Ribonuclease 3, DRBM domain: reshaping an antibody Fv step by step

The target is the double-stranded RNA-binding domain (DRBM) of ribonuclease 3 from a Thermotoga species: DYKTALQEIVQSEHKVPPEYVLVRTEKNDGDRIFVVEVRVDGKTIATGRGRTKKEAEKEAARIAYEKLLK
The starting binder is an antibody Fv, VH and VL, with positions counted sequentially along each chain: VH: EVQLVQSGAEVKKPGASVKVSCKASGYTFTSYYMHWVRQAPGQGLEWMGRIDPEDGDTNYAQKFQGRVTMTRDTSISTAYMELSRLRSDDTAVYYCARGVSGYWGQGTLVTVSS VL: QSVLTQPPSVSEAPRQRVTISCSGSSSISGLVPFHWYQQLPGKAPKLLIYYTFLRAAGVSDRFSGSKSGTSASLAISGLQSEDEADYYCAAWDLILQRSVFGGGTKLTVL

Folding the sequences together gives this model.
Amino acid sequence: DYKTALQEIVQSEHKVPPEYVLVRTEKNDGDRIFVVEVRVDGKTIATGRGRTKKEAEKEAARIAYEKLLK
Amino acid sequence: EVQLVQSGAEVKKPGASVKVSCKASGYTFTSYYMHWVRQAPGQGLEWMGRIDPEDGDTNYAQKFQGRVTMTRDTSISTAYMELSRLRSDDTAVYYCARGVSGYWGQGTLVTVSS
Amino acid sequence: QSVLTQPPSVSEAPRQRVTISCSGSSSISGLVPFHWYQQLPGKAPKLLIYYTFLRAAGVSDRFSGSKSGTSASLAISGLQSEDEADYYCAAWDLILQRSVFGGGTKLTVL
């Protein structure tokens, strides 16, 4: 689980967990797409998109985690 | 606006102790670790340790174990770093930081000379 | 015994590109994330790159970060005399729960 893995990295350095911020929603062929930023210490480290807020958060976490470990 | 404001420069003799303060504002003081980092003249950055302001738990770099004490006073949102048995090679600028990748204080020059 | 090793100095001509390396000795899972700082003479360190790849606010896109295994690199393109500074990498050691700094690299623009 990318959210849990990212949380372990971030909390280790900062104590606070990463923050997930819904920054907008968009229309895509009648569907609503959620756009979420994951932030650490106020700084955005990745952006995710999904059909639910939870899916967008998971995508943001995946992108952030892969950038850190890739 | 997050700010970390440190106490002023100090001049100490070898064998003395110094206590540097770091007053935090603009955020919940107990929610973030406070780190301490120093830099001797012409030298690189050296991590000294961190404190959890909520419960006072500390993690010190091995080099400073036994000489450094990090404390805090949550009622005034202030962290402290005390370094004892000072030697000339402890002359440095001392910084507090809210996370290594976060906000840093302005630095406190501590000069240790006879 | 620094965990992060940087070259002591690098130099390059104006308008060229330079890369500063930061080599870790721990396993890849122990050193994450990487950060980079610029320190101008007489000034406090300034965050350039955080979380290995991301530029801090106000930092030119001439600065970029990358990672390969346990090593990180800072690249500076279009070198300018104003880029002369000391550059430090930092990483968080997840296993020991400690910060580690590289020894710093002095950049000279000749």
Nobody has measured binding here; every structure and every outcome below is computed by a prediction model.

Step 1. Q: In VH, V to A at position 100 in CDR-H3; in VL, Y to F at position 50, a framework residue beside CDR-L2. What do these two changes do to the starting design?
A: Together they are expected to help, and both enter the baseline. V100 makes a backbone hydrogen bond to the target's E13, while A100 only brushes that residue. Y50 packs on the target's K43 and I45 and hydrogen-bonds to the backbone of T44. F50 has no hydroxyl, which probably explains the lost bond, but it still packs on K43 and adds H14 and V40. VH S101 also loses its bonds to E13 and H14, so the contacts alone do not account for the gain, and neither change can claim it.

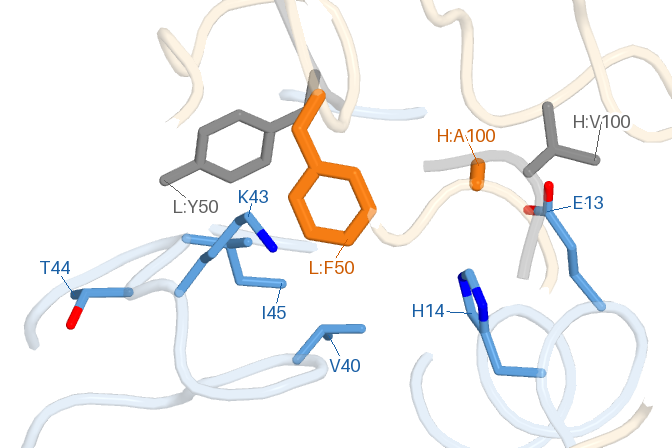
Close-up of Y to F at position 50 in VL and V to A at position 100 in VH, with the old side chains gray, the new ones orange, and the target's E13, H14, V40, K43, T44 and I45 blue. In every panel, a dashed line is a polar contact in that particular model; only those that persist from model to model count as bonds in the text.

Step 2. Q: The next change is A to G at position 100 in VH, the CDR-H3 position altered a moment ago. How does it compare with the baseline?
A: The modelled interface neither improves nor deteriorates noticeably, so the baseline keeps A100. Both residues merely skim the target's E13. Alanine and glycine differ by a single methyl group, which likely matters little where contact is this light.

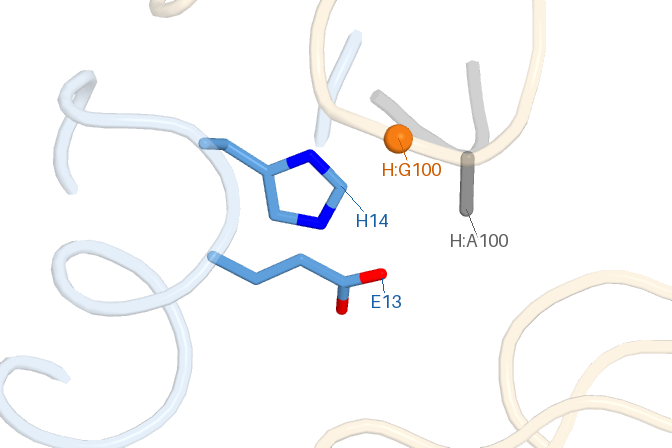
Close-up of A to G at position 100 in VH, near the target's E13 and H14.

Step 3. Q: One position earlier in CDR-H3, the change is G to I at position 99 in VH. What follows from a much larger side chain?
A: Little changes overall: the design is predicted to be about as good as the baseline, which stays as it is. Neither G99 nor I99 has a steady contact with the target. Elsewhere, VH Y33 loses a backbone hydrogen bond with the target's H14, VH H35 loses its bond to the backbone of E13, and VL V32 no longer packs on L68. Why these losses carry no visible cost is not clear from the contacts.

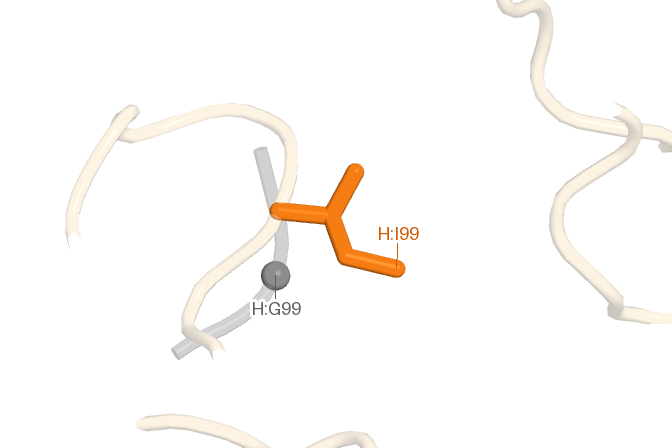
Close-up of G to I at position 99 in VH, where no target residue is close enough to be drawn.

Step 4. Q: G to I at position 99 in VH is tried again, now joined by T to A at position 52 in CDR-L2 of VL. Does the pair behave differently?
A: The pair is predicted to stabilize the complex, and both changes join the baseline. I99 still has no steady contact, and T52's light touch on the target's L68 disappears with A52. Nearby, VL P33 gains packing on E13 and L69, and VL Y51 gains L69, but VH H35 again loses its bond to E13. These mixed contacts don't explain the gain. I99 alone makes no clear difference in step 3, and A52 is never tested alone.

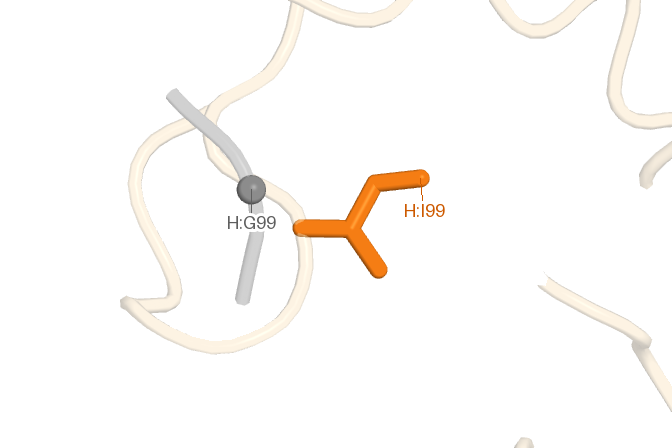
Close-up of G to I at position 99 in VH, shown in the design that also carries A52 in VL, with no target residue close enough to be drawn.

Step 5. Q: Two VL loops change at once: V to M at position 32 in CDR-L1 and L to Y at position 54 in CDR-L2. What becomes of the complex?
A: This pair is expected to hurt, and the baseline stands. V32 packs on the target's I9 and L69, whereas M32 finds no steady contact. L54 packs on I45 and L68; Y54 keeps I45 and adds a hydrogen bond to its backbone, but gives up L68. The lost greasy contact may outweigh the new bond, though the two changes cannot be separated.

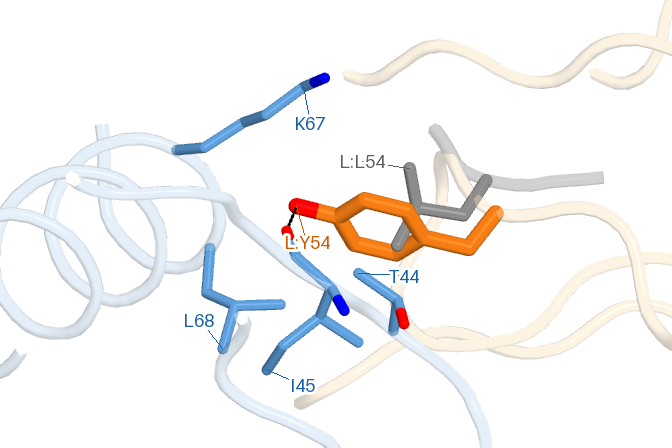
Close-up of L to Y at position 54 in VL, near the target's T44, I45, K67 and L68.

Step 6. Q: A single change comes next, P to A at position 33 in CDR-L1 of VL. What does the smaller residue do?
A: The modelled interface improves, and A33 enters the baseline. P33 packs on the target's E13 and L69. A33 instead forms a backbone-to-backbone hydrogen bond with L69, plausibly because alanine's backbone is freer to hydrogen-bond than proline's. Around it, VH H35 regains its bond to the backbone of E13, and VL Y51 gains a hydrogen bond to H14. VH S101 loses a backbone bond to K43.

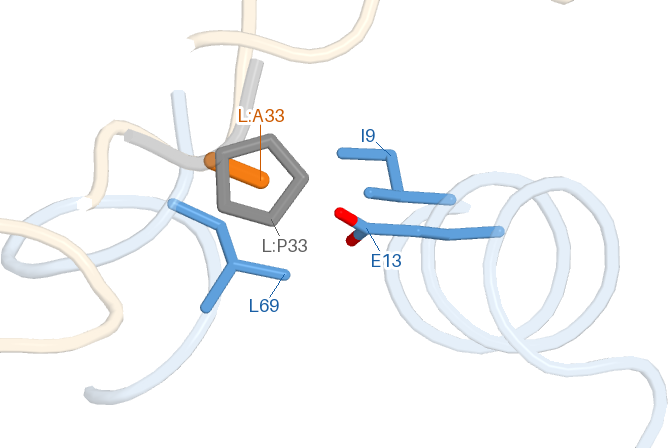
Close-up of P to A at position 33 in VL, near the target's I9, E13 and L69.

Step 7. Q: In CDR-L2 of VL, the change is L to P at position 54. How does the interface respond?
A: It deteriorates badly in the model, and the baseline keeps L54. Leucine packs on the target's I45 and L68, while P54 reaches only I45. The backbone bond between VL A33 and L69 also vanishes, even though VL F50 and Y51 pick up some new packing. Proline's rigid ring may disturb the loop as well as shorten its reach.

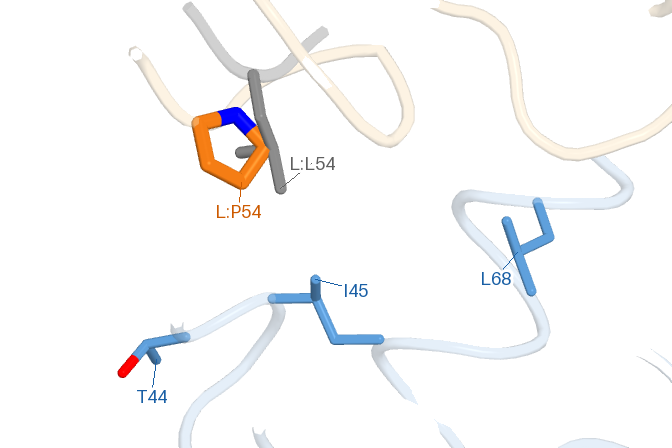
Close-up of L to P at position 54 in VL, near the target's T44, I45 and L68.

Step 8. Q: One change falls on each chain: Y to V at position 33 in CDR-H1 of VH, and L to K at position 94 in CDR-L3 of VL. What is the result?
A: The pair is predicted to destabilize the complex strongly, so neither change is kept. Y33 packs on the target's S12, E13, H14 and K15 and shares a backbone hydrogen bond with H14; V33 retains only K15. L94 packs on E8 and I9, while K94 just grazes I9 and S12. Valine is probably too small to cover what tyrosine covers, but the share due to each change is unknown.

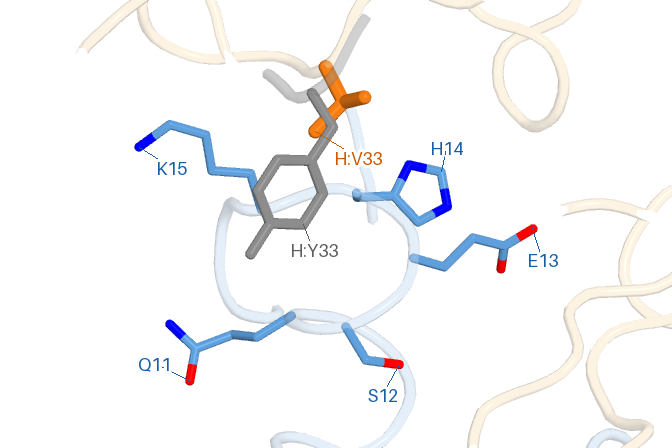
Close-up of Y to V at position 33 in VH, near the target's Q11, S12, E13, H14 and K15.

Step 9. Q: The changes are D to E at position 57 in CDR-H2 of VH and A to T at position 52 in CDR-L2 of VL. Do they matter?
A: They are expected to hurt, and the baseline remains. Neither D57 nor E57 has a steady contact, and A52's faint touch on the target's L68 is lost with T52. The visible losses lie elsewhere: VH H35 drops its bond to E13, and VL A33 its backbone bond with L69. The contacts do not show how the changes cause this.

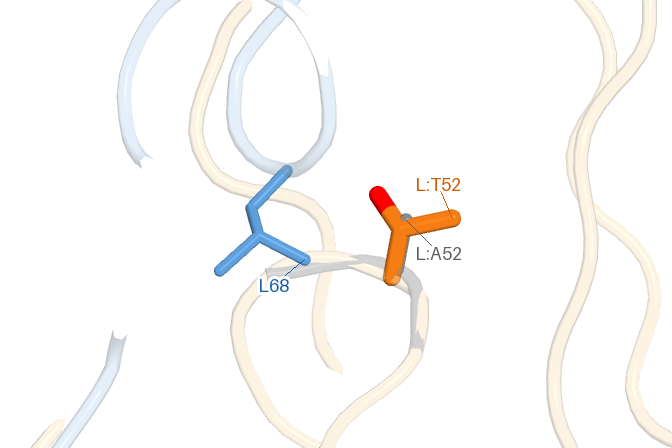
Close-up of A to T at position 52 in VL, near the target's L68.

Step 10. Q: Two tyrosines change: Y to G at position 103 in CDR-H3 of VH, and Y to F at position 51 in CDR-L2 of VL. What happens?
A: The modelled interface deteriorates sharply, and both tyrosines stay in the baseline. Y103 only brushes the target's D41, and G103 does not reach it. Y51 hydrogen-bonds to H14 and packs on V40, I45 and L69. F51 still packs well, on H14, V40, I45 and L68, but lacks the hydroxyl that probably makes the bond. With two changes made together, the blame stays shared.

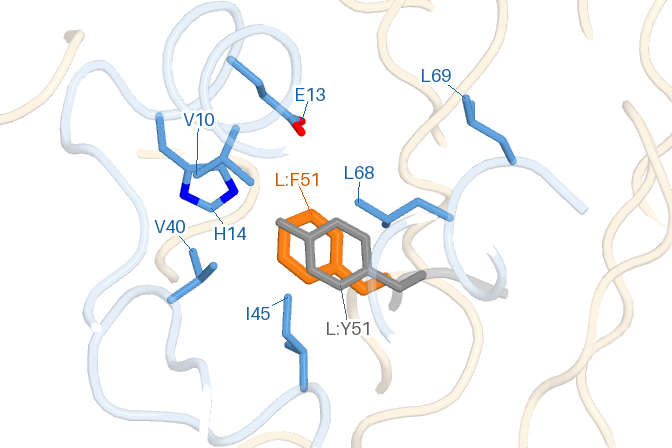
Close-up of Y to F at position 51 in VL, near the target's V10, E13, H14, V40, I45, L68 and L69.

Step 11. Q: Both changes now sit in CDR-H1 of VH: S to T at position 31 and Y to E at position 33. How do they fare?
A: They are expected to hurt, and the baseline is unchanged. S31 and T31 alike lightly touch the target's H14, K15 and V16. Y33's broad packing shrinks to K15 alone with E33, and its backbone bond with H14 goes too. Glutamate has no aromatic ring to cover this patch, a likely handicap even beside an oppositely charged lysine.

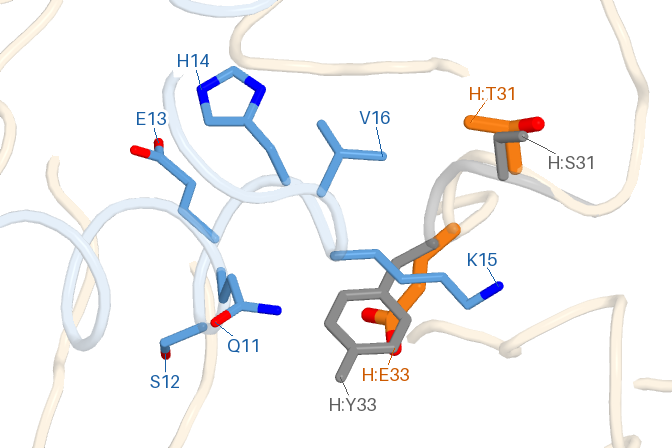
Close-up of Y to E at position 33 and S to T at position 31 in VH, near the target's Q11, S12, E13, H14, K15 and V16.

Step 12. Q: The changes are I to G at position 99 in VH and F to Y at position 50 in VL, both returning to the starting residues. Where does that leave the design?
A: Far behind the baseline, by prediction, so I99 and F50 stay. F50 packs on the target's K43; Y50 adds I45 and a hydrogen bond to the backbone of T44, and G99 brushes E13 and H14. These local gains don't explain the decline. Losses appear elsewhere, including VL A33's backbone bond with L69 and VH A100's packing on E13.

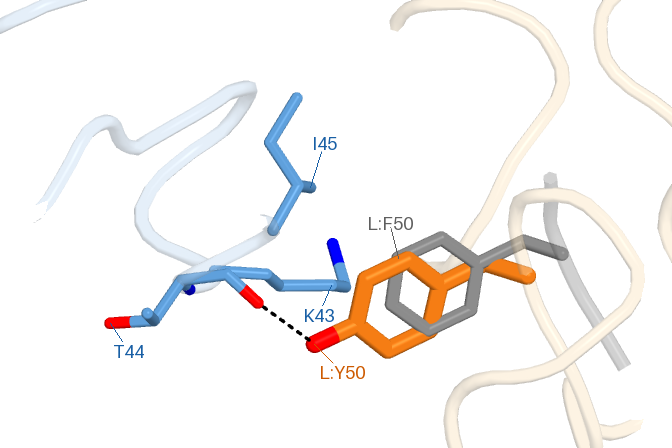
Close-up of F to Y at position 50 in VL, near the target's K43, T44 and I45.

Step 13. Q: R to D at position 98 in CDR-H3 of VH is paired with L to Y at position 54 in CDR-L2 of VL. What does the model expect?
A: It expects the pair to hurt considerably, and the baseline holds. R98 forms a salt bridge with the target's D41. D98 only skims H14, and its negative charge is probably unwelcome near another aspartate. Y54 again trades L68 for a hydrogen bond to the backbone of I45, as in step 5. The two effects are not separated.

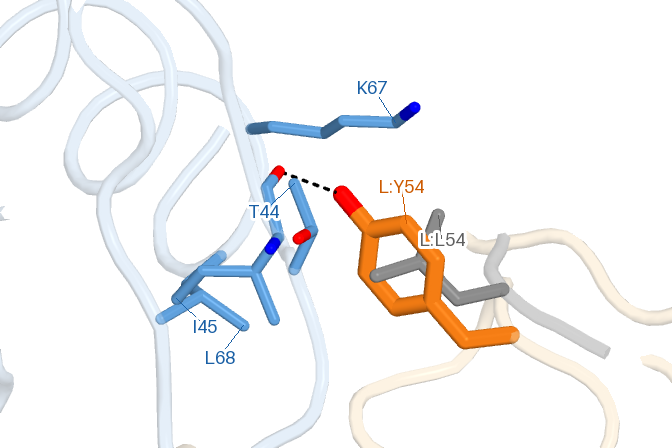
Close-up of L to Y at position 54 in VL, near the target's T44, I45, K67 and L68.

Step 14. Q: Y to N at position 33 in VH comes together with L to K at position 94 in VL. Can a small polar residue stand in for the tyrosine?
A: The pair is predicted to destabilize the complex, and the baseline keeps both old residues. N33 hydrogen-bonds to the backbones of the target's S12 and E13 and keeps the backbone bond with H14, but its packing narrows to H14 and K15. K94 holds I9 and loses E8. Asparagine's missing aromatic surface may cost more than its new bonds return, though K94 may share the blame.

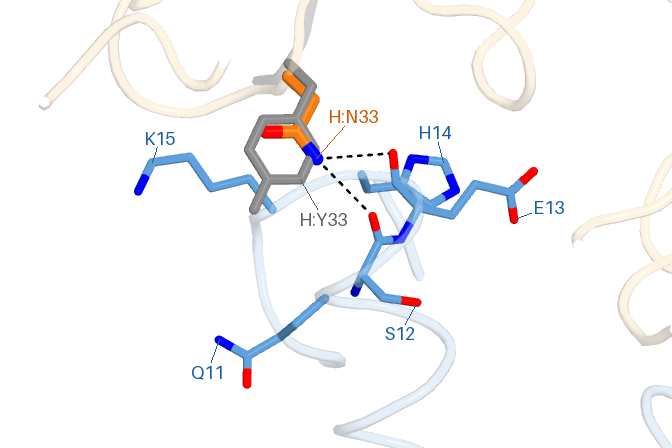
Close-up of Y to N at position 33 in VH, near the target's Q11, S12, E13, H14 and K15.

Step 15. Q: Two changes to glycine arrive together: I to G at position 99 in VH and A to G at position 33 in VL. What do they do?
A: They are expected to hurt, and the baseline stays put. G99 brushes the target's E13 and H14, where I99 has no steady contact. A33's backbone bond with L69 is lost, and G33 only grazes L68. Glycine's extra flexibility may make that bond harder to hold, but the joint test leaves this open.

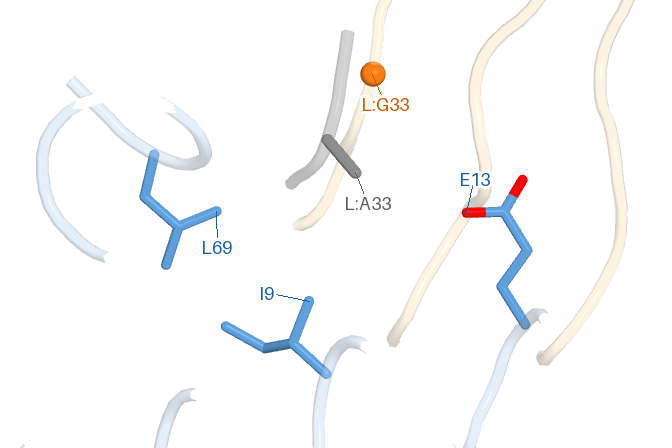
Close-up of A to G at position 33 in VL, near the target's I9, E13 and L69.

Step 16. Q: At position 51 in CDR-L2 of VL, the only change is Y to S. How does the baseline compare?
A: The baseline is much better by prediction, and Y51 stays. S51 loses the hydrogen bond to the target's H14 and the packing on V40, I45 and L69, keeping only a faint touch on I45 and L68. Serine is probably too small to fill the space. VH Y33 and H35 also lose hydrogen bonds to the target, and here the whole decline follows from one change.

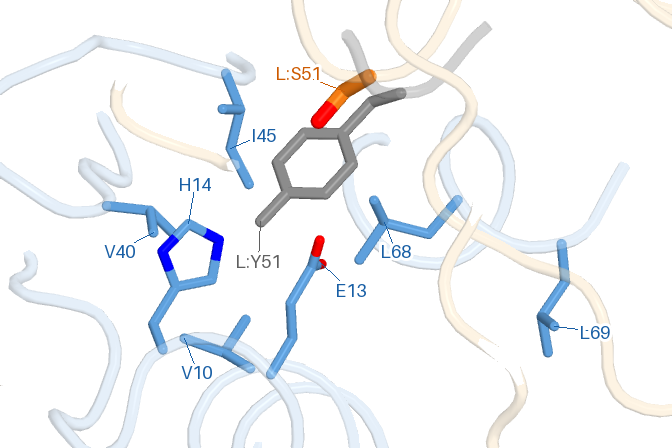
Close-up of Y to S at position 51 in VL, near the target's V10, E13, H14, V40, I45, L68 and L69.

Step 17. Q: Two VH residues grow larger: Y to W at position 32 in CDR-H1 and A to L at position 100 in CDR-H3. Does the extra bulk pay?
A: No; the modelled interface deteriorates, and the baseline keeps Y32 and A100. Y32 packs on the target's V16 and D41 and hydrogen-bonds to D41. W32 adds H14 but loses that bond, likely because it lacks tyrosine's hydroxyl. L100 exchanges E13 for V40. Which change does the harm is unresolved.

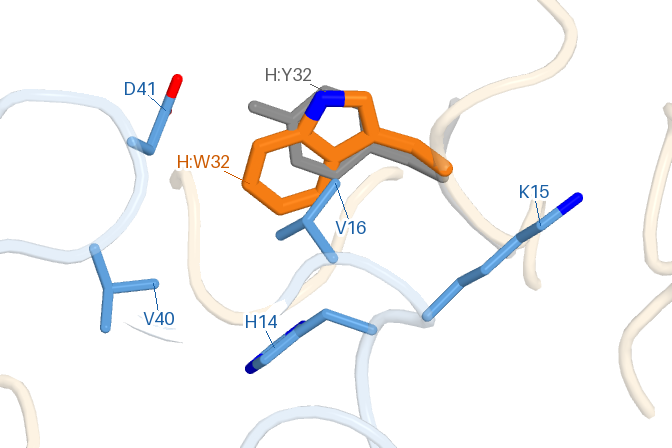
Close-up of Y to W at position 32 in VH, near the target's H14, K15, V16, V40 and D41.

Step 18. Q: R to N at position 98 in VH is combined with L to F at position 94 in VL. What is the outcome?
A: The pair is expected to hurt, so the baseline stands. N98 has no steady contact, and being uncharged it cannot replace R98's salt bridge with the target's D41. F94 keeps E8 and I9 and adds S12, yet this extra packing does not rescue the pair. VL A33's backbone bond with L69 is lost as well.

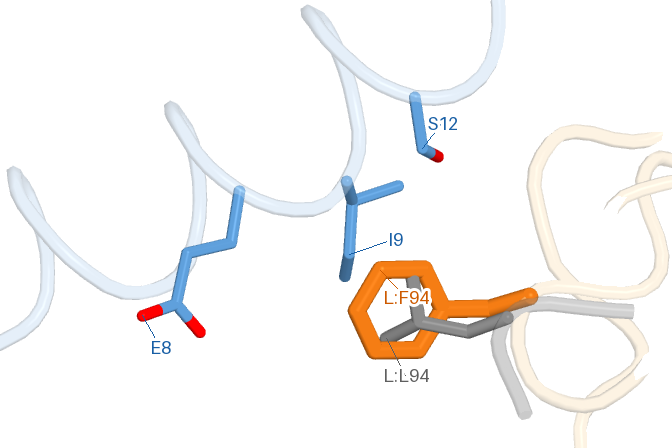
Close-up of L to F at position 94 in VL, near the target's E8, I9 and S12.

The best design overall is the baseline set in step 6. It carries V to A at 100 and G to I at 99 in VH, and Y to F at 50, T to A at 52 and P to A at 33 in VL, and it is predicted to be far better than the start: VH: EVQLVQSGAEVKKPGASVKVSCKASGYTFTSYYMHWVRQAPGQGLEWMGRIDPEDGDTNYAQKFQGRVTMTRDTSISTAYMELSRLRSDDTAVYYCARIASGYWGQGTLVTVSS VL: QSVLTQPPSVSEAPRQRVTISCSGSSSISGLVAFHWYQQLPGKAPKLLIFYAFLRAAGVSDRFSGSKSGTSASLAISGLQSEDEADYYCAAWDLILQRSVFGGGTKLTVL

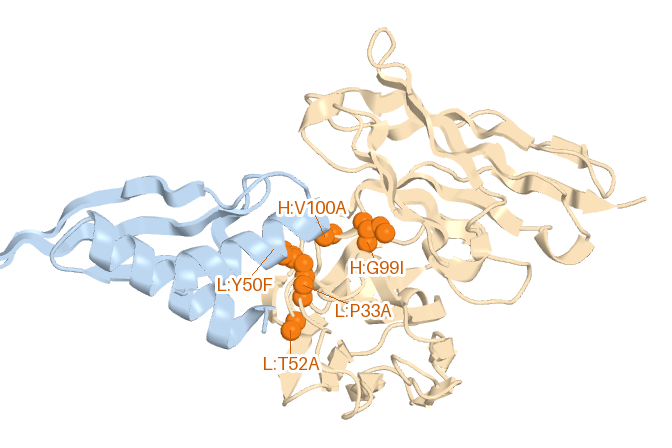
The whole final complex, with the target pale blue, the binder pale orange, and the side chains that differ from the start as orange spheres.

What does this target want from a binder? The predictions favor a large aromatic residue with a hydroxyl at VL 51, against the target's H14, V40, I45 and L69. Serine alone is costly there, and phenylalanine does poorly in a pair. VH 33 also seems to want tyrosine, over S12 to K15: valine, glutamate and asparagine all fall short, though always alongside another change.

Charge appears to matter at the edges. VH R98 meets the target's D41, and both replacements fare worse, again in pairs. VH D52 and E54 form salt bridges with K15 in the model; they are never changed, so their value is untested.

On the VL side, a greasy leucine suits position 54, beside I45 and L68. Proline alone is strongly disfavored, and tyrosine does badly in two pairs. Leucine at 94 looks suitable beside E8 and I9, but its replacements are tested only in company. At 33, alanine is favored over proline, and glycine looks less promising.

The predictions advise against trimming the central tyrosines, putting proline at VL 33 or 54, or removing the positive charge at VH 98. They also warn against judging a change by its own contacts alone: Y50 in VL makes more of them than F50, yet the designs carrying F50 come out ahead, with other changes always present.